# Mutating a nanobody against a Thauera baseplate assembly protein

Target, a baseplate assembly protein from Thauera (possibly one domain of it): MSERYYGKYRGMVLNNIDPMQQGRLQVQVPDVAGLAPASWAMPCVPIAGLQNGMVALPVIGSGVWIEFEQGNPEFPIWVGCFWGSAAEIPALALATPPGLPAITFQTPLQNGLTISDLPGPTGGIMLKSATGATLIVNDTGIYIQNGKGASITLLGPSVTINNGALMVT

Starting nanobody, numbered sequentially rather than by an antibody scheme: EVQLVESGGGQVETGGSLRLSCQASGSLLNLKFIAWFRQRPGKEREFVATIRVKDDSTTYGSSVKGRFTISRDNAKSTVYLQMNSLKPEDTAVYYCYAMSRYGYSWGQGTQVTVSS

Predicted structure:
């Protein structure tokens, strides 16, 4: 008599290098008795298809939400993730004050992208490298800088390179 | 959120043994499972072993199965990793990990170095 497992179960990523290259995760699901801990869960992603879709794999040790196809424990699906604590929240997401909308993508070494409703020269859309290079696009201008003294800034009708070494109006 | 502190790392010769300890800040009975991971030099973090709190069932990574044993002592709120027949490729920082119904936590890690 097979037991059925409906709803979401907490899982943990054991391995994210799928030998079939289909975005599967090897997971541990502690609340499912008898499930092999090495089960490969199929991805549930927002968009997939021929040469089309989103690829974003959780890192090893990440918390993941697991469901089972029609409750069958032989067919796990990973359907989302959760942070283990506040310490895991991307630092780039915290740069926008509470209450202002922002959407952030960040990898563990803190390369990232944020789209923020924060106004002003440091707000808006930002690409940031782990070493501090940025490209910022917002309501005041476009700001490119490499964190080592080189810059390109577009303000109004003017393009400024290296703080005035070359200016084009 | 549970705090985890690892200890017992150090240097050991090939073929030797070490026992790692992970002290939890609260009762182990409040957890769903406890695990050990490791990060070898220049490699991604990898799974080593788990113990499920409900029934003490254990799972091991393929590279350590038969050589490593995970266990726990509820009275001391401590989880152990007994590492036998150590090899140079076992050189890594070893991390304790625990998951509860509220989230999960990592320890700070302990260095294990296996010399030739």
């Amino acid at each position: 008599m097979s037991e059925r497992y409906y709803g979401k179960y907490r899982g943990m990523v054991l391995n994210n290098i799928d030998p079939m290259q289909q975005g599967r995760l090897q997971v541990q699901v502690p609340d499912v008795a008898g499930l092999a801990p090495a089960s490969w869960a199929m991805p549930c992603v927002p968009i997939a298809g021929l040469q089309n879709g989103m690829v974003a794999l959780p890192v090893i040790g990440s918390g993941v939400w697991i469901e089972f196809e029609q409750g069958n424990p032989e067919f796990p699906i990973w359907v989302g993730c959760f942070w283990g604590s506040a310490a895991e929240i991307p630092a780039l997401a915290l740069a926008t004050p509470p209450g202002l909308p922002a959407i952030t993508f960040q990898t563990p070494l803190q390369n990232g992208l944020t789209i923020s409703d924060l106004p002003g020269p440091t707000g808006g859309i930002m690409l940031k490298s782990a070493t501090g290079a940025t490209l910022i696009v917002n309501d005041t201008g476009i700001y490119i800088q490499n964190g080592k003294g080189a810059s390109i800034t577009l303000l109004g009708p003017s393009v400024t390179i290296n703080n005035g070494a070359l200016m084009v109006t | 959120e549970v705090q985890l502190v690892e200890s017992g790392g150090g240097q050991v010769e090939t073929g030797g043994s070490l026992r790692l300890s992970c002290q939890a800040s609260g009762s182990l009975l409040n957890l769903k499972f406890i695990a050990w991971f490791r990060q070898r030099p220049g490699k991604e973090r990898e799974f080593v072993a788990t113990i499920r709190v409900k029934d003490d069932s254990t799972t091991y990574g393929s590279s350590v199965k038969g050589r490593f044993t995970i266990s726990r002592d509820n009275a001391k709120s401590t989880v152990y990793l007994q590492m036998n027949s150590l090899k140079p490729e076992d050189t890594a920082v070893y991390y304790c990990y625990a998951m509860s119904r509220y989230g999960y936590s990592w320890g700070q890690g302990t260095q294990v170095t296996v010399s030739s």

All structures and binding changes below were predicted by computer for each variant, not measured.

## Mutant 1

The mutations p.Phe33Tyr/p.Met99Phe/p.Tyr104Thr were computed to be strongly unfavorable, and the starting design remained the template. The mutant could not be placed reliably on the target. In the template, binder Phe33 and Met99 lay against target Met12, while binder Tyr104 contacted target Ser62, Gly63, Phe82, Trp83, Gly84 and Glu88. Threonine is probably too short to span that site, although the other mutations may have contributed.

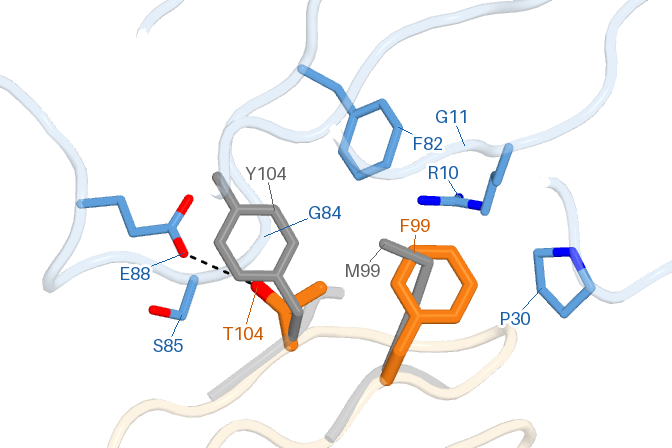
Close-up of p.Tyr104Thr/p.Met99Phe, with old side chains gray, new ones orange, and target residues, including Arg10, Phe82, Gly84 and Glu88, blue. Here and below, any dashes link polar atoms that lie close in one sampled model; the text counts only contacts that most of the models share.

## Mutant 2

With p.Phe33Leu/p.Thr58Lys/p.Tyr102Arg, predicted affinity rose, and this mutant became the template. Binder Leu33 retained phenylalanine's contacts with target Met12, Gln28 and Pro30, so this patch apparently did not need an aromatic ring. Before and after, binder residue 58 made no lasting contact and residue 102 only grazed target Arg10. The contacts did not explain the gain.

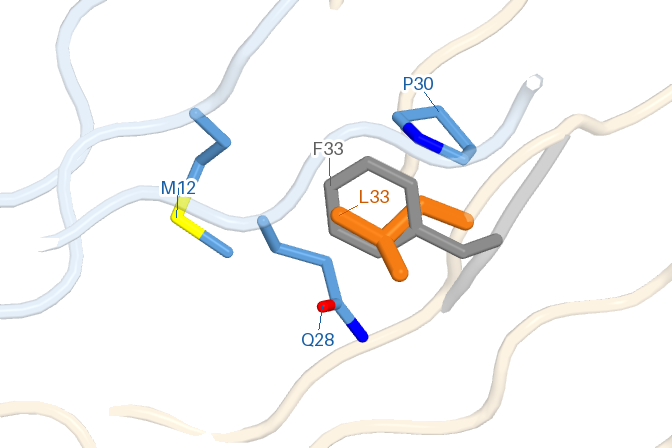
The mutation p.Phe33Leu beside target Met12, Gln28 and Pro30.

## Mutant 3

The pair p.Thr59Ile/p.Met99Glu was predicted to be highly deleterious and was dropped. No dependable binding geometry emerged. Binder Thr59 had rested on target Pro37, and binder Met99 on target Met12. Burying a carboxylate beside that nonpolar methionine would be costly, making Glu99 the likelier cause.

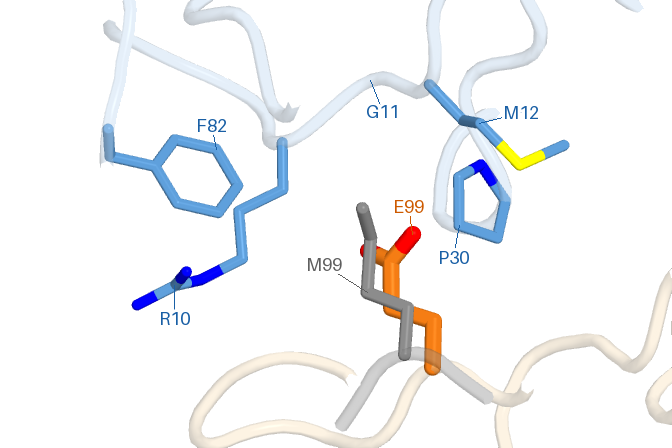
The mutation p.Met99Glu with target Arg10, Gly11, Met12, Pro30 and Phe82.

## Mutant 4

The mutations p.Ser100Ala/p.Arg102Thr were predicted to be about neutral, so the template stayed. Binder Ala100 brushed target Arg10 as serine had, while binder Thr102 lost arginine's marginal contact with it. Both side chains seemed peripheral to the interface.

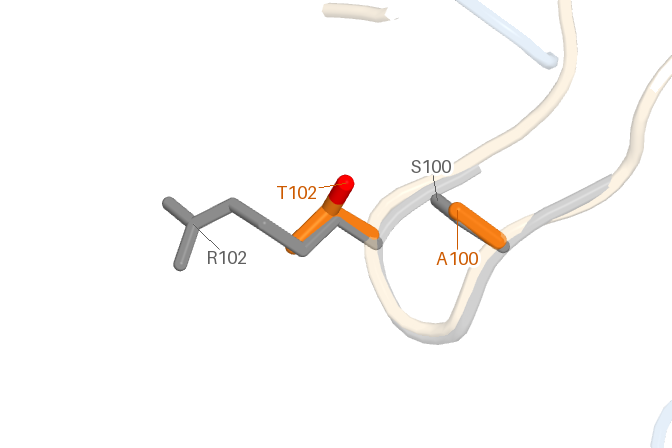
Close-up of p.Ser100Ala/p.Arg102Thr, with no target residue near enough to draw.

## Mutant 5

For p.Thr59His/p.Met99Val, predicted affinity was far lower than the template's. Binder His59 still met target Pro37, but the short, branched Val99 no longer reached target Met12 and only skimmed Pro30. Binder Tyr104 also lost its contact with target Trp83 and its backbone hydrogen bond to Gly84. Methionine's reach may have helped seat the whole CDR3 loop.

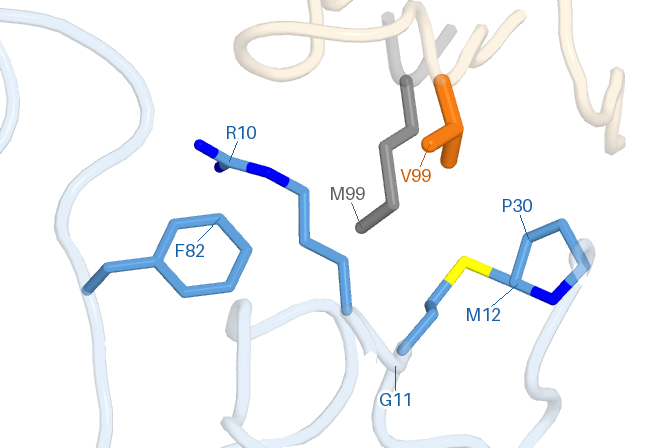
The mutation p.Met99Val near target Arg10, Met12, Pro30 and Phe82.

## Mutant 6

The pair p.Val53Asn/p.Asp56Gly was computed to be favorable and was carried forward in the template. Neither CDR2 position had a stable target contact before or after. Elsewhere, binder Ala35 and Thr50 closed onto target Met12, and binder Lys32 reached target Arg10. Hydrogen bonds from binder Thr50 to target Gln28 and from binder Arg52 to the target Pro30 backbone were lost. The benefit was presumably indirect: asparagine and glycine both suit tight turns and may have let the loop resettle.

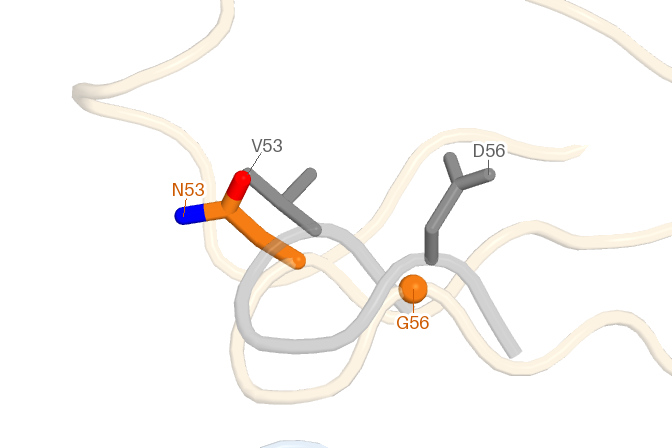
Close-up of p.Val53Asn/p.Asp56Gly, with no target residue within drawing range.

## Mutant 7

Predicted affinity for p.Lys32Gly/p.Gly103Pro fell sharply, leaving the template unchanged. Binder Lys32 had formed a salt bridge with target Asp31 and lain along Arg10 and Pro30; glycine kept only a faint touch on Pro30. Binder Pro103 pressed against target Gly84, but neighboring Tyr104 lost its backbone hydrogen bond to that residue. Both the missing charge and proline's rigidity plausibly mattered.

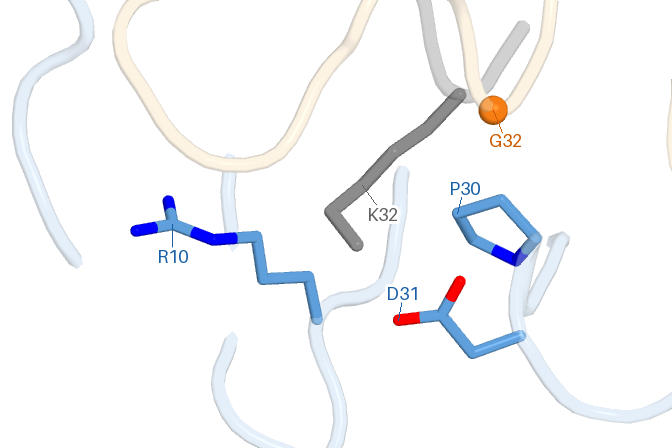
The mutation p.Lys32Gly beside target Arg10, Pro30 and Asp31.

## Mutant 8

The combination p.Leu33Val/p.Arg52Glu/p.Arg102Gly was predicted to be strongly deleterious and was discarded. Binder Arg52 had hydrogen-bonded to target Gln28 and the backbone of Val29, Val32 and Leu35. Glutamate, which cannot donate to backbone carbonyls, made none of these bonds. Binder Val33 kept target Pro30 but lost Met12 and Gln28, while binder residue 102 stayed marginal. The first two mutations therefore looked most responsible.

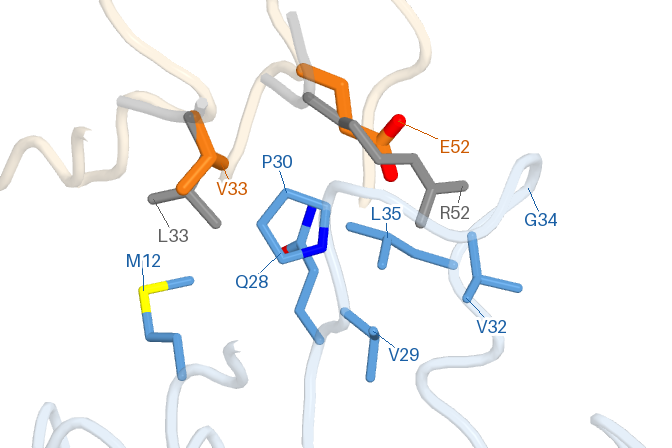
Close-up of p.Arg52Glu/p.Leu33Val with target Met12, Gln28, Val29, Pro30, Val32 and Leu35.

## Mutant 9

With p.Leu33Met/p.Gly56Asp, predicted affinity was lower, and the template was retained. Binder Met33 touched the same target residues as leucine, but binder Ala35 and Thr50 parted from target Met12. Restoring Asp56 may have undone the rearrangement of mutant 6, though an effect of the more flexible Met33 could not be excluded.

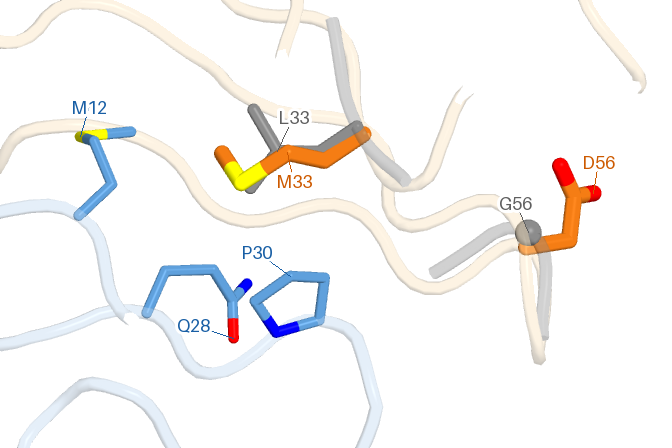
The mutations p.Leu33Met/p.Gly56Asp with target Met12, Gln28 and Pro30.

## Mutant 10

The mutations p.Thr59Lys/p.Tyr97Gly were computed to be very unfavorable relative to the template. Binder Tyr97 had covered target Met12 and Gly61 and hydrogen-bonded to the Gly61 backbone; glycine did neither, probably leaving a cavity. Binder Lys59 traded threonine's steady contact with target Pro37 for glancing ones with Leu14, Gln28 and Pro37, a surface offering no negative charge.

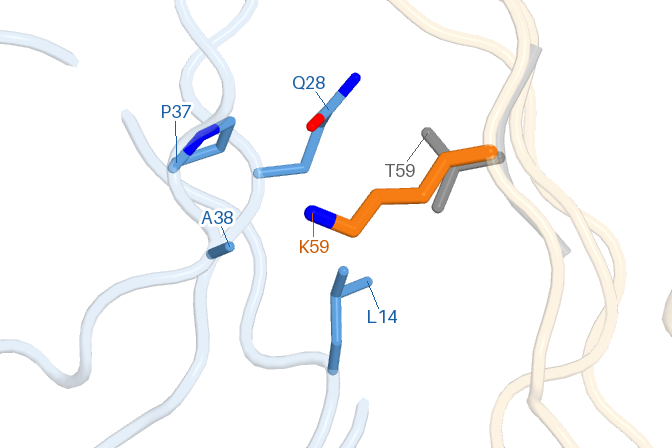
The mutation p.Thr59Lys near target Leu14, Gln28, Pro37 and Ala38.

## Mutant 11

After p.Leu33Trp/p.Tyr97Met/p.Arg101Asp, predicted affinity fell steeply, and none was kept. Binder Trp33 preserved leucine's contacts, though its bulk may have displaced neighbors. Binder Met97 still reached target Met12 but lost Gly61, including the hydrogen bond. Binder Asp101 lost the backbone hydrogen bond to target Arg10 and formed no salt bridge despite its complementary charge. These missing polar anchors could account for the decline.

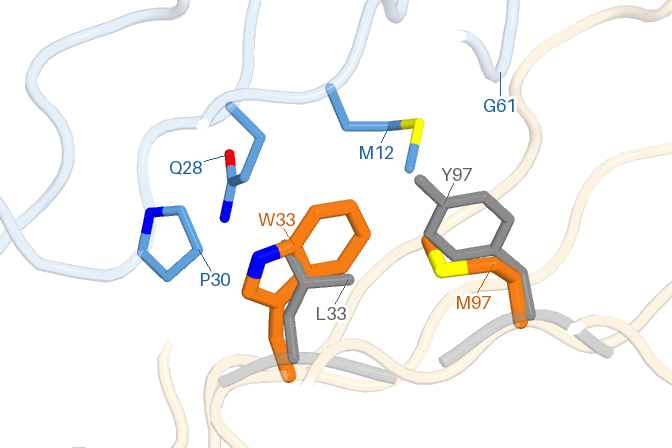
Close-up of p.Leu33Trp/p.Tyr97Met with target Met12, Gln28, Pro30 and Gly61.

## Mutant 12

The set p.Lys54His/p.Asp55Leu/p.Gly103Asn was predicted to be deleterious, so the template stood. Binder Lys54 and Asp55 had flanked target Ala33 and hydrogen-bonded to the backbone of target Asp31 and Gly34, respectively. Neither replacement held a contact, which probably loosened this edge of the interface. Binder Asn103 scarcely met target Gly84, and binder Tyr104 lost its backbone bond there.

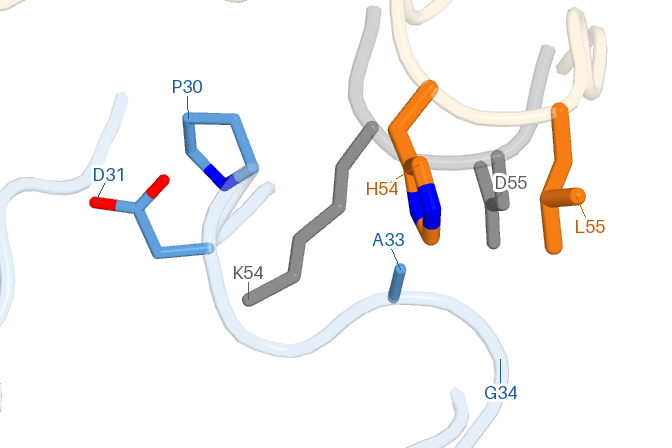
The mutations p.Lys54His/p.Asp55Leu beside target Pro30, Asp31, Ala33 and Gly34.

## Mutant 13

For p.Thr59Ile/p.Tyr97Glu, predicted affinity was lower than the template's. Binder Ile59 kept target Pro37 and added Leu14, a reasonable hydrophobic match. Binder Glu97 still contacted target Met12 and Gly61 but lost the backbone hydrogen bond and brought charge to a nonpolar patch, the likelier liability. Because Ile59 appeared here with a smaller penalty than in mutant 3, suspicion of Glu99 in that mutant grew.

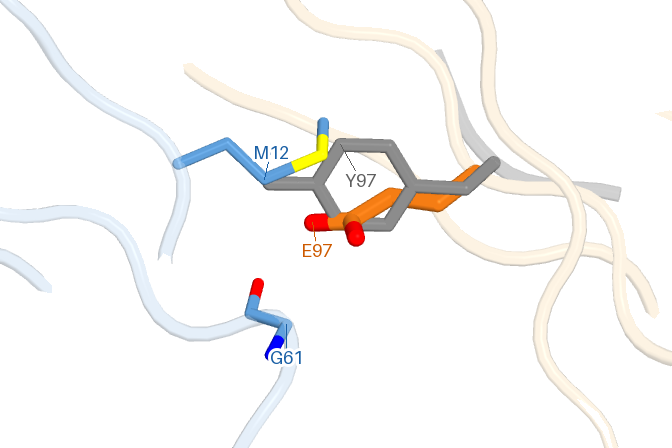
The mutation p.Tyr97Glu beside target Met12 and Gly61.

## Mutant 14

The combination p.Met99Ala/p.Arg101Asp/p.Tyr104Val was computed to be highly unfavorable and was set aside. Binder Ala99 fell short of target Met12, and binder Asp101 again lost the bond to target Arg10. Binder Val104 held only target Gly84, keeping the backbone-to-backbone hydrogen bond but losing tyrosine's broad packing and its bonds to target Gly63, Phe82 and Glu88. The smaller side chains apparently removed much of CDR3's grip.

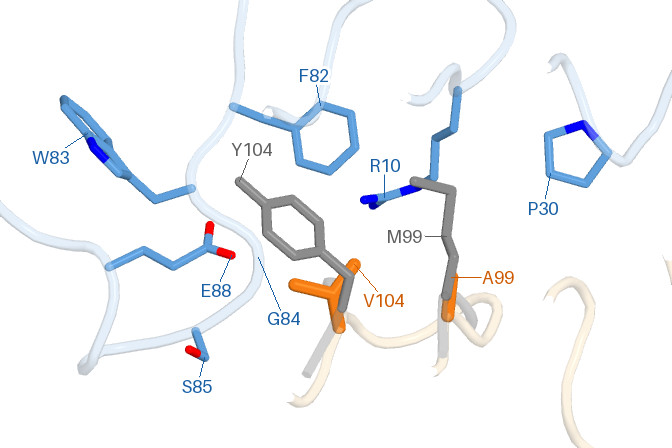
Close-up of p.Tyr104Val/p.Met99Ala with target Arg10, Phe82, Trp83, Gly84 and Glu88.

## Mutant 15

With p.Lys32Asp/p.Arg52Ile/p.Gly103Tyr, predicted affinity fell, and the template was unchanged. Binder Asp32 replaced the salt bridge to target Asp31 with a like-charge encounter. Binder Ile52 leaned on target Gln28 and Pro30 without arginine's hydrogen bonds, and binder Tyr103 only grazed target Gly84. A new salt bridge from binder Arg101 to target Asp31 may have compensated partly, although the same bridge had not rescued mutant 7.

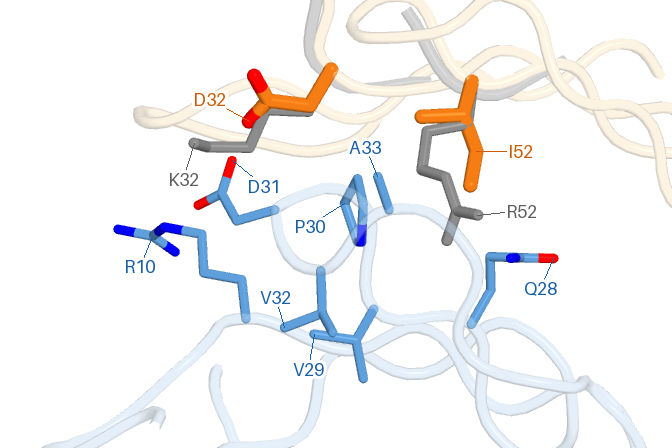
The mutations p.Arg52Ile/p.Lys32Asp with target Arg10 and Gln28 through Ala33.

## Mutant 16

The pair p.Lys32His/p.Lys54Tyr was predicted to be severely deleterious and was not adopted. Binder His32 hydrogen-bonded to target Asp31 but made no salt bridge, while binder Tyr54 kept target Ala33 and lost Asp31. Binder Leu33 and Arg52 also let go of target Gln28. Histidine is mostly uncharged at neutral pH, so the result suggested that target Asp31 favored positive partners.

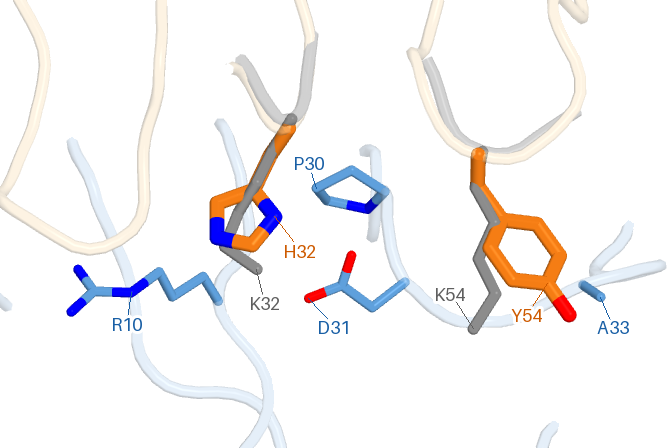
Close-up of p.Lys32His/p.Lys54Tyr with target Arg10, Pro30, Asp31 and Ala33.

## The final design

Mutant 6 was the best overall, with predicted affinity far higher than the starting design's and a confidently modelled interface. It carried p.Phe33Leu/p.Val53Asn/p.Asp56Gly/p.Thr58Lys/p.Tyr102Arg.

Final sequence: EVQLVESGGGQVETGGSLRLSCQASGSLLNLKLIAWFRQRPGKEREFVATIRNKDGSKTYGSSVKGRFTISRDNAKSTVYLQMNSLKPEDTAVYYCYAMSRRGYSWGQGTQVTVSS

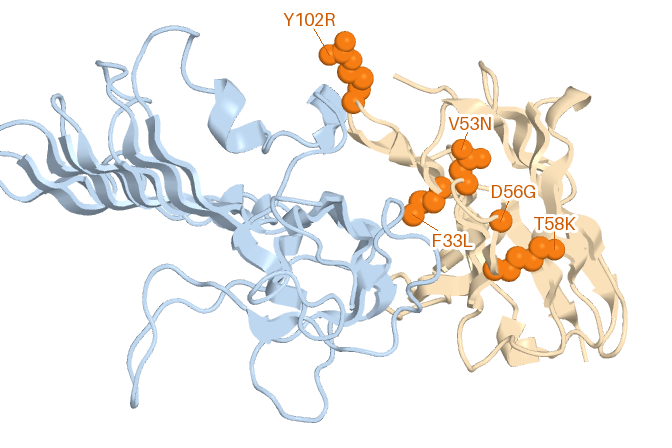
The whole final complex, with the target pale blue, the binder pale orange and side chains differing from the start as orange spheres.

## What the target wanted from a binder

Mutations always came in groups, so preferences at single positions remained inferences. The predictions favored a hydrophobic cover over target Met12, built from binder Leu33, Phe37, a long, unbranched Met99, and Tyr97, which also bonded to the target Gly61 backbone. At binder position 104 they favored tyrosine, which could both pack and hydrogen-bond among target Gly63, Phe82, Gly84 and Glu88, preceded by a flexible Gly103. Binder Arg101 added a backbone bond to target Arg10.

Along the target stretch from Gln28 to Leu35, they favored charged binder side chains: Lys32 and Lys54 beside target Asp31, and Arg52 and Asp55 bonding to the target backbone. Binder positions 100 and 102 appeared tolerant, and turn-forming residues at 53 and 56 seemed to help indirectly.

The predictions argued against shrinking binder residues 97, 99 or 104, placing acidic side chains against target Met12, and removing the positive charges that faced the target's Asp31 loop.